Engineer: The target is the aspartate carbamoyltransferase regulatory chain from Cuniculiplasma, possibly just one domain of it.

Target sequence: MSEEKVLKINKISDGIVIDHINPGAALEVLSVLKINGRDKLTVSVLMNVPSKKDGTKDIVKVENRKLAKKELDLISIVSPNATINVIEKFEIKEKFSVRIPREVRSIIKCSNQNCVTNSKEPVESSFKIEIEKNSEKFRCHYCERTMDIKEVRESLMK

Starting minibinder: MRKKNIRLYRKGNAVYMVQVTPDGPTLNQPLDDEPVSPDDLTEITEDQAYELVKDDRKILKKFLQ

Predicted complex (target, then binder):
């Protein structure tokens, strides 16, 4: 029978580590980033990992990947306060937490089917994020309808 | 990731999903994390992983296909 190949532990030379993801959210993060095996990216996903800070957490590690502003906004919606580690030449070049921004464009589809952003018009969506009693409300710039964070996350998953 | 390019491991209730490279299954570890020894990980089946990550079963199943 073939030799069993043993699990190897490699250091990341270049890429990202998304740490302190809320438990259960790692695959949702991959989904919004459109990350799959067909991109020749090396991905490791750790789920339900013990964390001194949070009890448990999820972690996503991707080699040879960078994150754009819109992608950071998507991560912040899926898992607020996740920590992004940017790795270059085997070292952490940057380390920061994502935060839900005050405004997002283009990434959220308005729940109002009659909104101009859901028509044939070339108008991208725009939402302002308001915090009310520790709850995020996403208000559409054009039609003023609001979505809570649960509705937004569900919309992002399609 | 396609099903045959992924291996699954457990450590306690944690599930590690890793890509298989030409050198075998490979877990990427950043410098700041506590070391993870391969001896602490036990390979598991997809069904065992589904039981451990109950809330993400549909997403996990889609990702593994």
């Amino acid at each position: 029978m073939s030799e069993e190949k043993v699990l190897k532990i490699n250091k990341i030379s270049d890429g990202i580590v998304i740490d302190h993801i809320n438990p259960g959210a790692a695959l949702e993060v991959l989904s919004v980033l459109k990350i799959n095996g067909r991109d020749k990216l090396t991905v490791s996903v750790l789920m339900n990992v013990p964390s001194k800070k949070d009890g448990t957490k999820d972690i996503v590690k991707v080699e040879n990947r960078k994150l754009a502003k819109k992608e950071l906004d998507l991560i912040s919606i899926v898992s607020p306060n996740a920590t992004i580690n940017v790795i270059e030449k085997f070292e952490i070049k940057e380390k920061f937490s994502v935060r839900i921004p005050r405004e997002v464009r283009s990434i959220i589809k308005c729940s109002n089917q009659n909104c101009v952003t859901n028509s044939k018009e070339p108008v991208e969506s725009s939402f302002k994020i308001e915090i009310e009693k520790n709850s995020e409300k996403f208000r559409c710039h054009y039609c003023e309808r609001t979505m809570d964070i649960k509705e937004v996350r569900e919309s992002l998953m399609k | 990731m396609r099903k045959k390019n992924i291996r699954l491991y457990r450590k306690g209730n944690a599930v590690y999903m890793v890509q298989v490279t030409p050198d075998g299954p490979t877990l990427n570890q950043p410098l700041d994390d506590e070391p993870v020894s391969p001896d602490d990980l036990t390979e598991i089946t997809e069904d065992q992983a589904y039981e451990l990550v109950k809330d993400d079963r549909k997403i996990l199943k889609k990702f593994l296909q």

All structures and binding effects discussed here come from prediction rather than measurement.

What happens when the binder's Arg7 goes to Lys and Asp56 to Thr?

Analyst: The pair is expected to enhance affinity and becomes the baseline. Lys7, on the first strand, forms a salt bridge with the target's Glu4, where arginine had no steady partner. In the second helix, Thr56 still rests against the target's Gly24 but removes a negative charge near its Asp58. Either electrostatic change could be responsible.

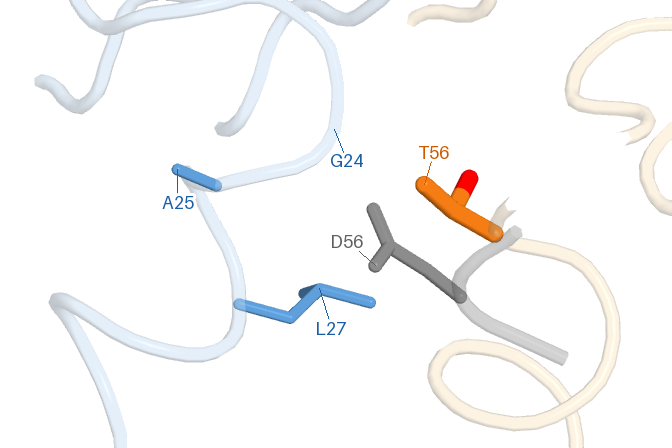
Asp56 to Thr near the target's Gly24, Ala25 and Leu27, with the old side chain gray, the new one orange and target residues blue. These views use one predicted model apiece and draw its polar contacts as dashes; some don't hold up in repeat predictions, and the text doesn't count them.

Engineer: What about Ala14 to Asn, on the second strand?

Analyst: It is computed to be unfavorable. Both residues lie against the target's Val49, and a polar amide may suit that hydrophobic neighbor less well than a methyl group.

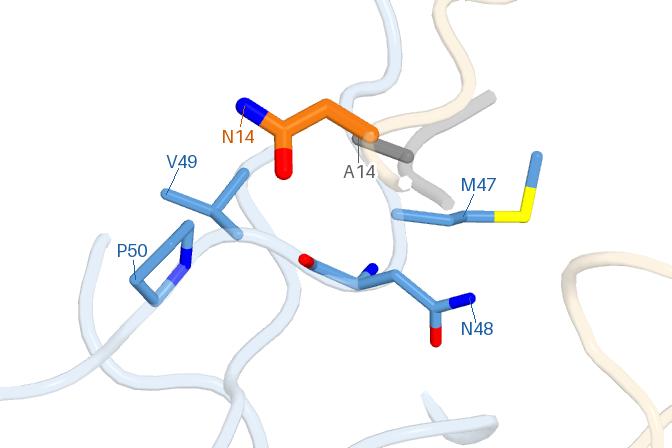
Ala14 to Asn beside the target's Met47, Asn48, Val49 and Pro50.

Engineer: Met17 to Trp, with Asn28 to Val?

Analyst: The modelled interface deteriorates. Trp17 keeps the second strand's backbone pairing with the target's Val45, while its side chain trades the target's Met47 for Val43 and Val45. On the third strand, Val28 loses asparagine's hydrogen bonds to the target's Asn10, Thr42 and Lys61. That polar pocket may want a polar occupant, though the swaps can't be separated.

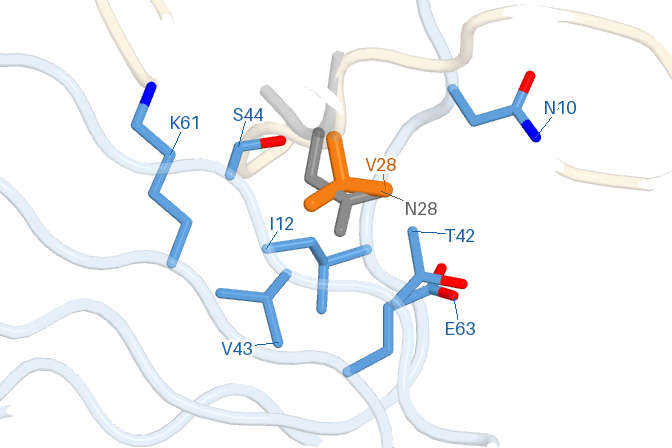
Asn28 to Val among the target's Asn10, Ile12, Thr42, Ser44, Lys61 and Glu63.

Engineer: Asn5 to Ser and Val15 to Asp?

Analyst: These are strongly disfavored by the calculation, which no longer places the binder with confidence. Asn5 only grazed the target's Gly37, but Val15 paired with the backbone of its Met47 and leaned on that side chain. A charge at this hydrophobic strand junction is the likelier culprit.

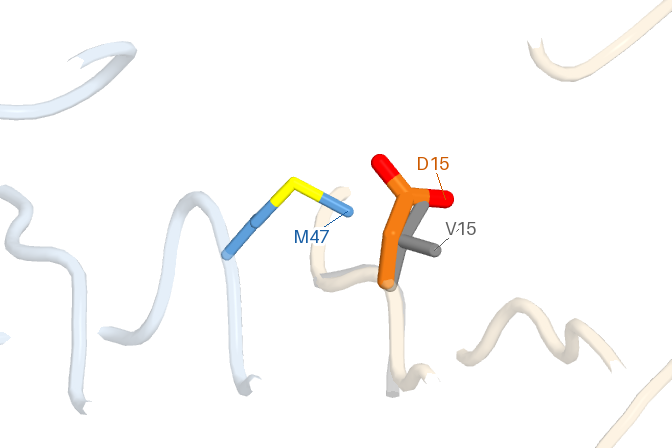
Val15 to Asp next to the target's Met47.

Engineer: How do Leu41 to Ile and Leu52 to Asp fare?

Analyst: They are expected to hurt. The loop residue Leu41 touched the target's Leu7, and the differently branched isoleucine loses that hold. In the first helix, position 52 gives up a backbone hydrogen bond to the target's Asn48. Either loss may matter.

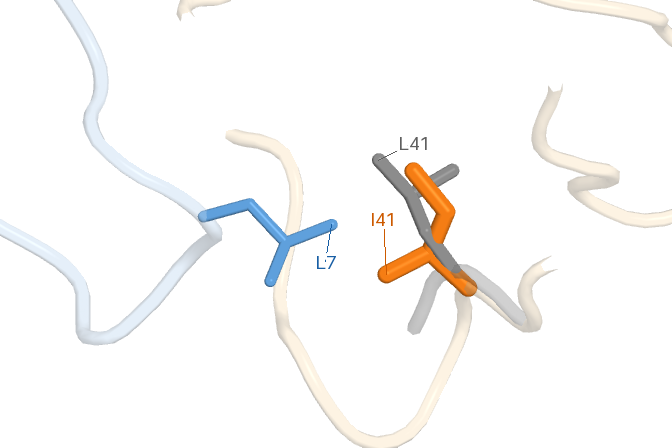
Leu41 to Ile near the target's Leu7.

Engineer: And Val15 to Phe with Thr21 to Asn?

Analyst: Predicted affinity is essentially unchanged, so the baseline stays. Phe15 preserves both the backbone pairing and the side-chain contact with the target's Met47, suggesting room for a larger hydrophobic group. Loop position 21 only brushes the target's Thr42 either way.

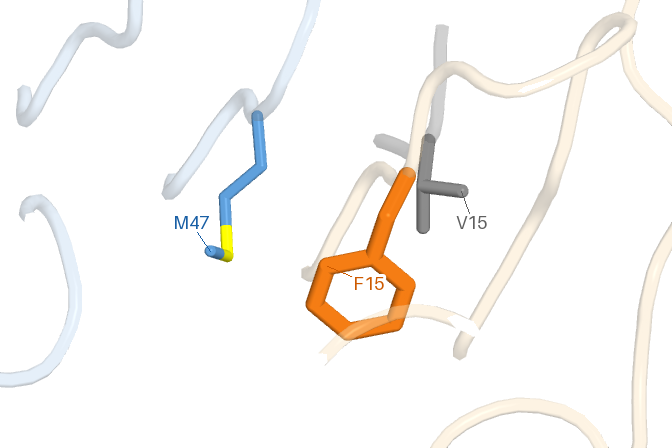
Val15 to Phe beside the target's Met47.

Engineer: Tyr16 to Ile plus Leu27 to Thr?

Analyst: That is expected to reduce affinity sharply. Ile16 still meets the target's Leu46, but the binder shifts. Its Leu27 had paired with the backbone of the target's Lys8 and Asn10 and covered Ile9, whereas Thr27 pairs with Lys11 instead. The third strand seems to slip out of register, perhaps for want of its hydrophobic anchor, although Ile16 may contribute.

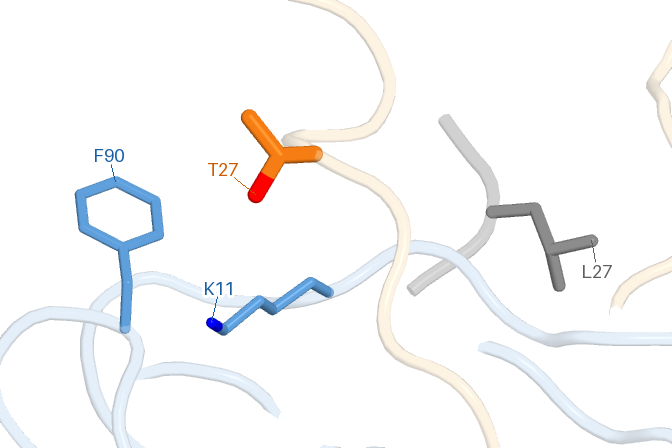
Leu27 to Thr near the target's Lys11 and Phe90, with the old binder laid onto the new pose.

Engineer: What do Tyr9 to Trp and Asp23 to Gln do?

Analyst: The calculation disfavors them. Trp9 sits on the target's Leu7 as tyrosine did. Gln23 removes a loop's negative charge near the target's Lys5 and Lys8, though contact was faint. The binder's Leu27 also loses the target's Ile9, so no single cause stands out.

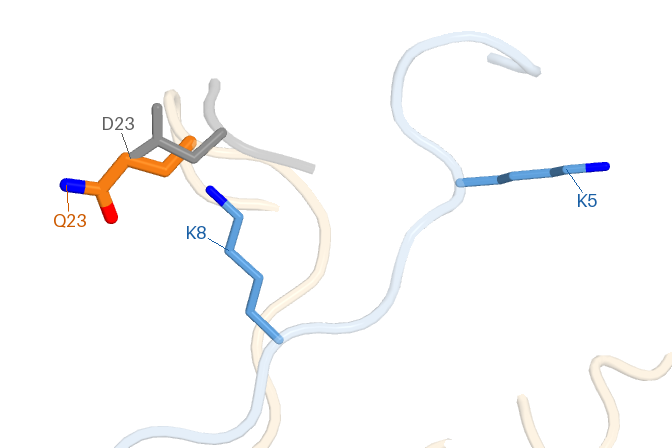
Asp23 to Gln near the target's Lys5 and Lys8.

Engineer: Phe63 to Leu, in the second helix?

Analyst: The modelled interface improves, and this swap joins the baseline. Phenylalanine lay across the target's Leu27 and Leu30. Leucine keeps Leu30 and adds a backbone hydrogen bond to the target's Gly37. The binder's Lys4 now also engages that loop, bonding to the backbone of Asn36 and Asp39. The smaller side chain may let the loop settle closer, outweighing some lost helix contacts.

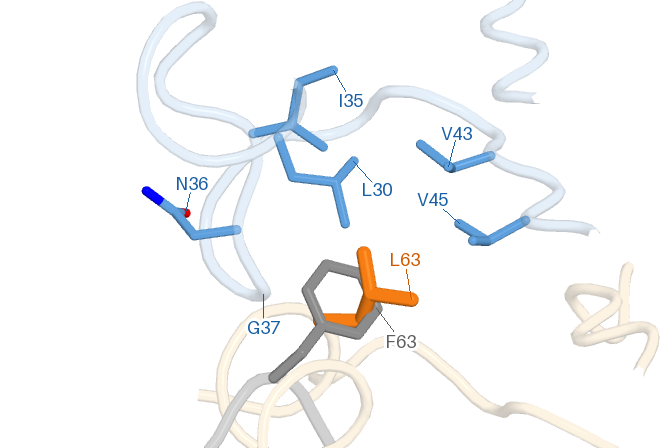
Phe63 to Leu by the target's Leu30, Ile35, Asn36 and Gly37, with the old binder laid onto the new pose.

Engineer: Leu8 to Phe, on the first strand?

Analyst: It is computed to be highly unfavorable. Neither residue steadily touches the target, so direct contacts don't explain it. Lys4 loses bonds to the target's loop, possibly because the ring disturbs the binder's own packing.

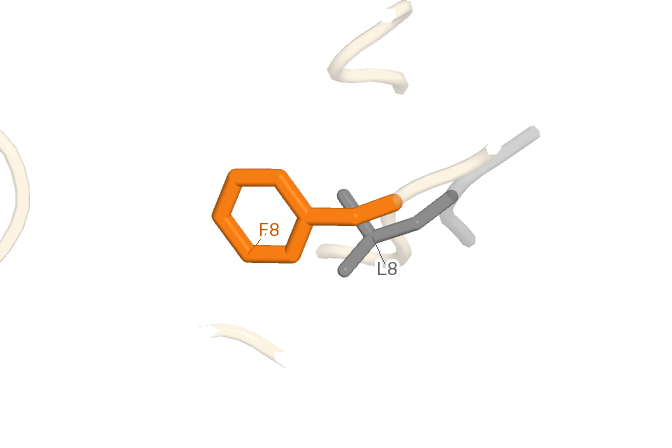
Leu8 to Phe, with no target residue close enough to draw.

Engineer: What about Gln19 to Phe, on the second strand?

Analyst: This is expected to reduce affinity. Glutamine touched the target's Thr42 and hydrogen-bonded to its Val43 backbone. The ring reaches the target's Leu30, Asn36, Gly37 and Val43, with a backbone bond to Val43, but Lys4 loses contacts with the same loop. The added bulk may displace a better arrangement.

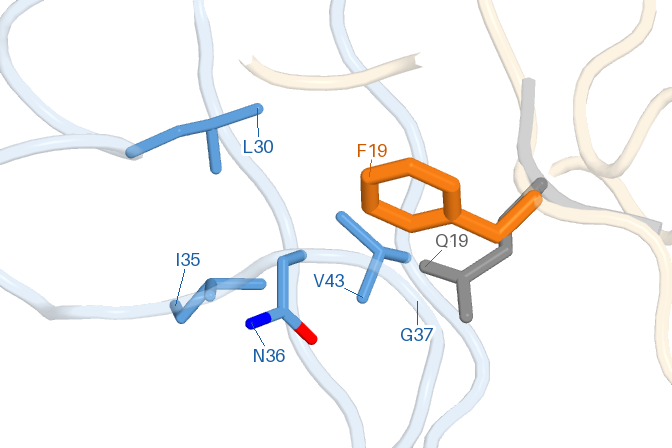
Gln19 to Phe among the target's Leu30, Asn36, Gly37 and Val43, with the old binder laid onto the new pose.

Engineer: Ala14 to Gly?

Analyst: The modelled interface deteriorates. Without the methyl group, this position hardly reaches the target's Val49, and glycine may loosen the strand. Taken with the asparagine variant, this suggests a small nonpolar side chain fits best.

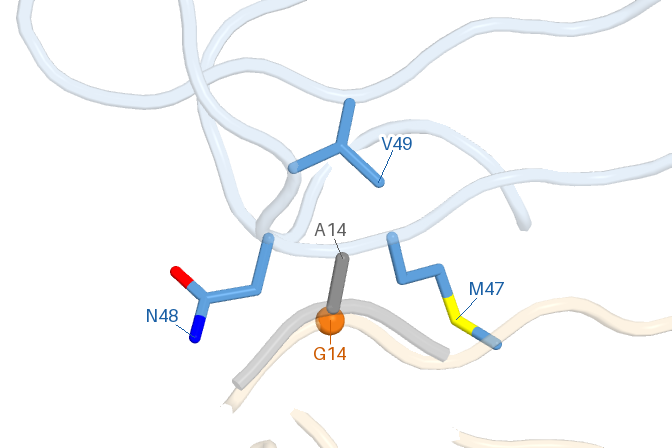
Ala14 to Gly beside the target's Met47, Asn48 and Val49.

Engineer: Pro22 to Lys together with Ile59 to Ser?

Analyst: They are expected to hurt badly. Lys22 keeps the backbone bond to the target's Lys5, but gives up proline's rigidity near a positive residue. In the second helix, Ile59 spanned the target's Leu27 and Met47, while serine reaches only Leu27. Both changes could contribute.

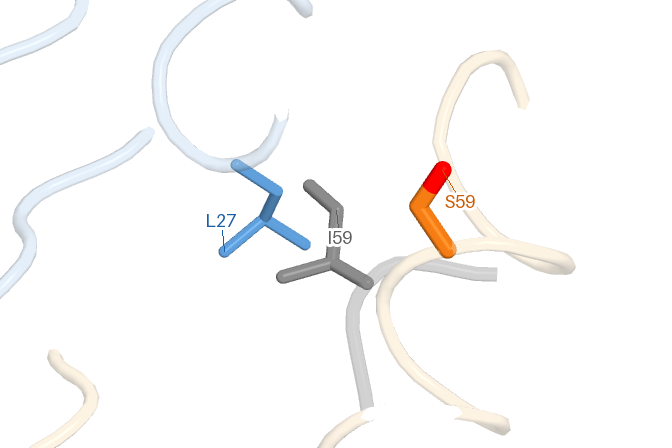
Ile59 to Ser near the target's Leu27, with the old binder laid onto the new pose.

Engineer: Leu31 to Lys, in the loop after the third strand?

Analyst: The calculation strongly disfavors it. Leucine rested against the target's Lys11, while lysine forms a salt bridge with its Glu91 instead. That apparently can't repay the lost packing and a positive charge near Lys11. The binder's Lys4 also loses bonds.

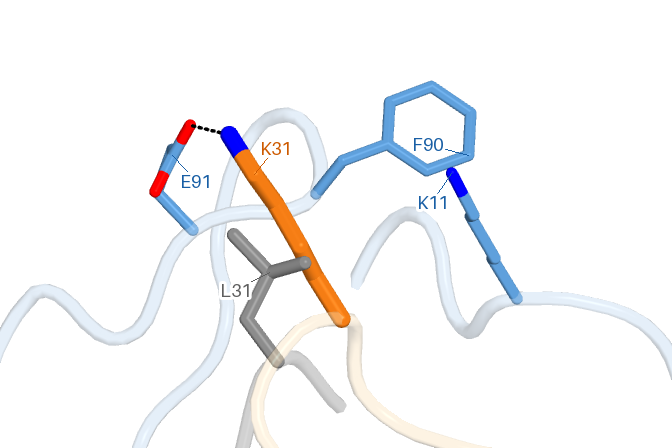
Leu31 to Lys among the target's Lys11, Phe90 and Glu91.

Engineer: Asn28 to His, with Leu63 back to Phe?

Analyst: The combination is computed to be unfavorable. His28 keeps asparagine's bonds to the target's Lys61 and Glu63 and adds bonds to Ser44. Phe63, however, gives up the bond to the target's Gly37, and Lys4 loses loop contacts. Undoing the earlier gain could account for this, leaving histidine's effect uncertain.

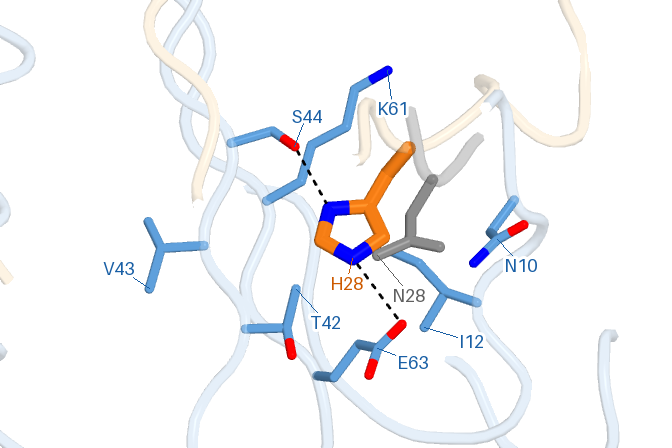
Asn28 to His among the target's Ile12, Thr42, Val43, Ser44, Lys61 and Glu63.

Engineer: Val18 to Gln and Leu63 to His?

Analyst: The modelled interface deteriorates greatly, and the binder shifts position. Gln18 adds a hydrogen bond from the second strand to the target's Ser44, which valine only skimmed. His63 touches the target's Leu27 and Leu30, but bonds to the Leu27 backbone rather than Gly37. Both swaps put polar groups in hydrophobic positions, which may outweigh the new bonds.

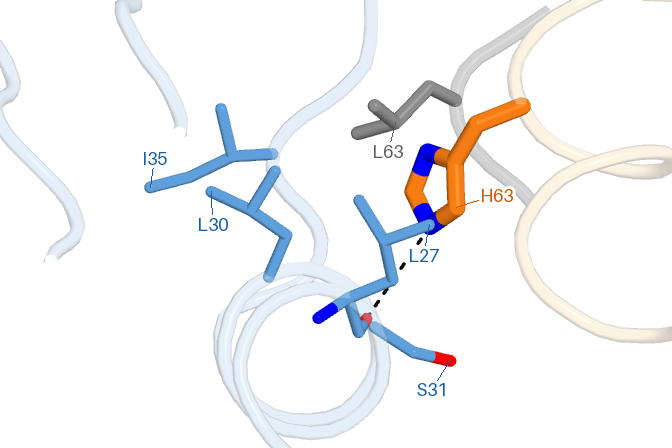
Leu63 to His by the target's Leu27, Leu30, Ser31 and Ile35, with the old binder laid onto the new pose.

Engineer: What if Gln19 to Phe is combined with Asn28 to His?

Analyst: That is expected to hurt. His28 again bonds to the target's Ser44, Lys61 and Glu63, while Phe19 presses on its Asn36 and Gly37, and Lys4 loses contacts there. Phe19 was already disfavored alone, and histidine doesn't rescue it.

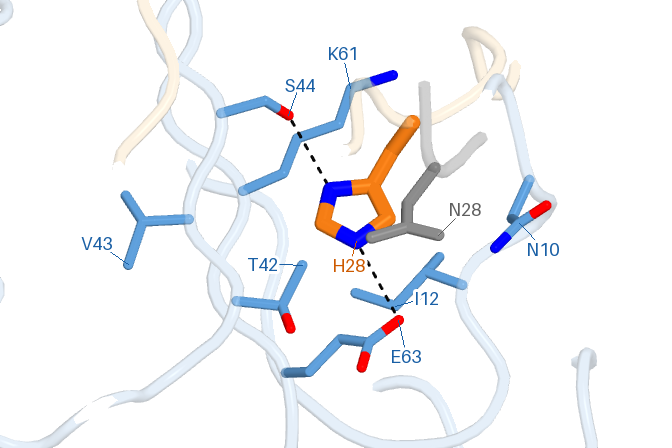
Asn28 to His near the target's Ile12, Thr42, Ser44, Lys61 and Glu63.

Engineer: Ser37 to Asn and Leu60 to Phe?

Analyst: The pair is computed to be about neutral and isn't kept. Neither loop position 37 nor helix position 60 steadily touches the target before or after, which fits that tolerance.

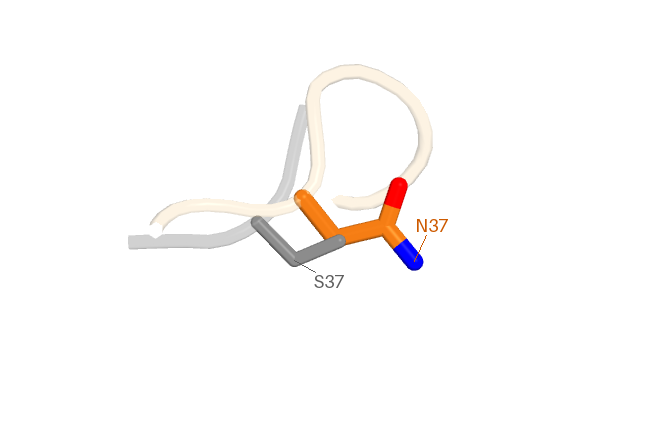
Ser37 to Asn, with no target residue near enough to show.

Engineer: And Ser37 to Asn with Ile59 to Ser?

Analyst: This variant is expected to reduce affinity. Asn37 remains clear of the target, while Ser59 again loses the target's Met47. Since Asn37 was tolerated alongside Phe60, the missing hydrophobic bulk at 59 is the likelier cause.

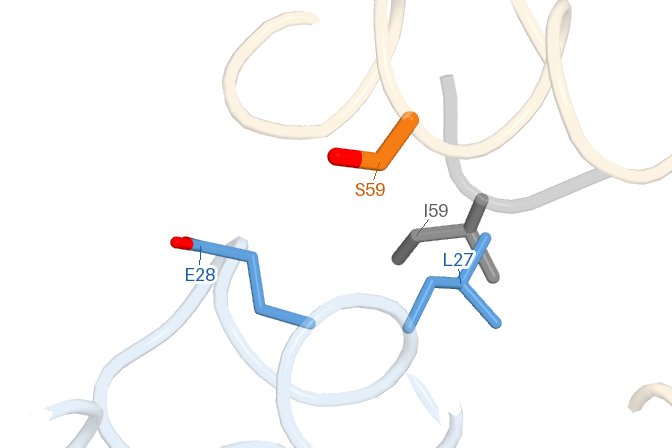
Ile59 to Ser near the target's Leu27 and Glu28, with the old binder laid onto the new pose.

Engineer: Which design is best overall?

Analyst: The baseline carrying Arg7 to Lys, Asp56 to Thr and Phe63 to Leu. The calculation favors it by a wide margin over the start, with a confidently modelled interface.

Final sequence: MRKKNIKLYRKGNAVYMVQVTPDGPTLNQPLDDEPVSPDDLTEITEDQAYELVKDTRKILKKLLQ

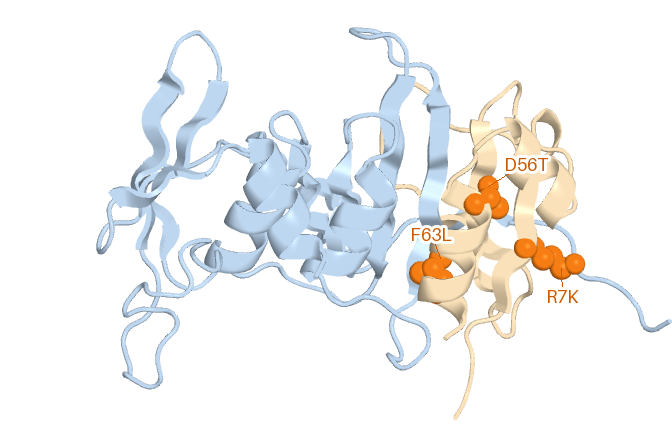
The whole final complex, with the target pale blue, the binder pale orange and the side chains that differ from the start as orange spheres.

Engineer: What does this target want from a binder?

Analyst: The predictions favor backbone pairing along two strands: binder positions 15 and 17 with the target's Met47 and Val45, and positions 25, 27 and 29 with its Lys8 and Asn10. Around that framework they favor alanine at 14, hydrophobic side chains at 15, 27, 31 and 59, glutamine over phenylalanine at 19, and probably a polar residue at 28. Leucine is preferred at 63, where it meets the target's Leu30 and accompanies Lys4's hold on the loop from Asn36 to Leu41. Lysine at 7, facing the target's Glu4, and an uncharged residue at 56 are favored as a pair.

The predictions argue against charge at 15 or 31, shrinking Ile59, and a ring at 8, even though that position doesn't touch the target. Extra contacts are no guarantee of a computed gain, especially when they come at the expense of existing packing or Lys4's bonds.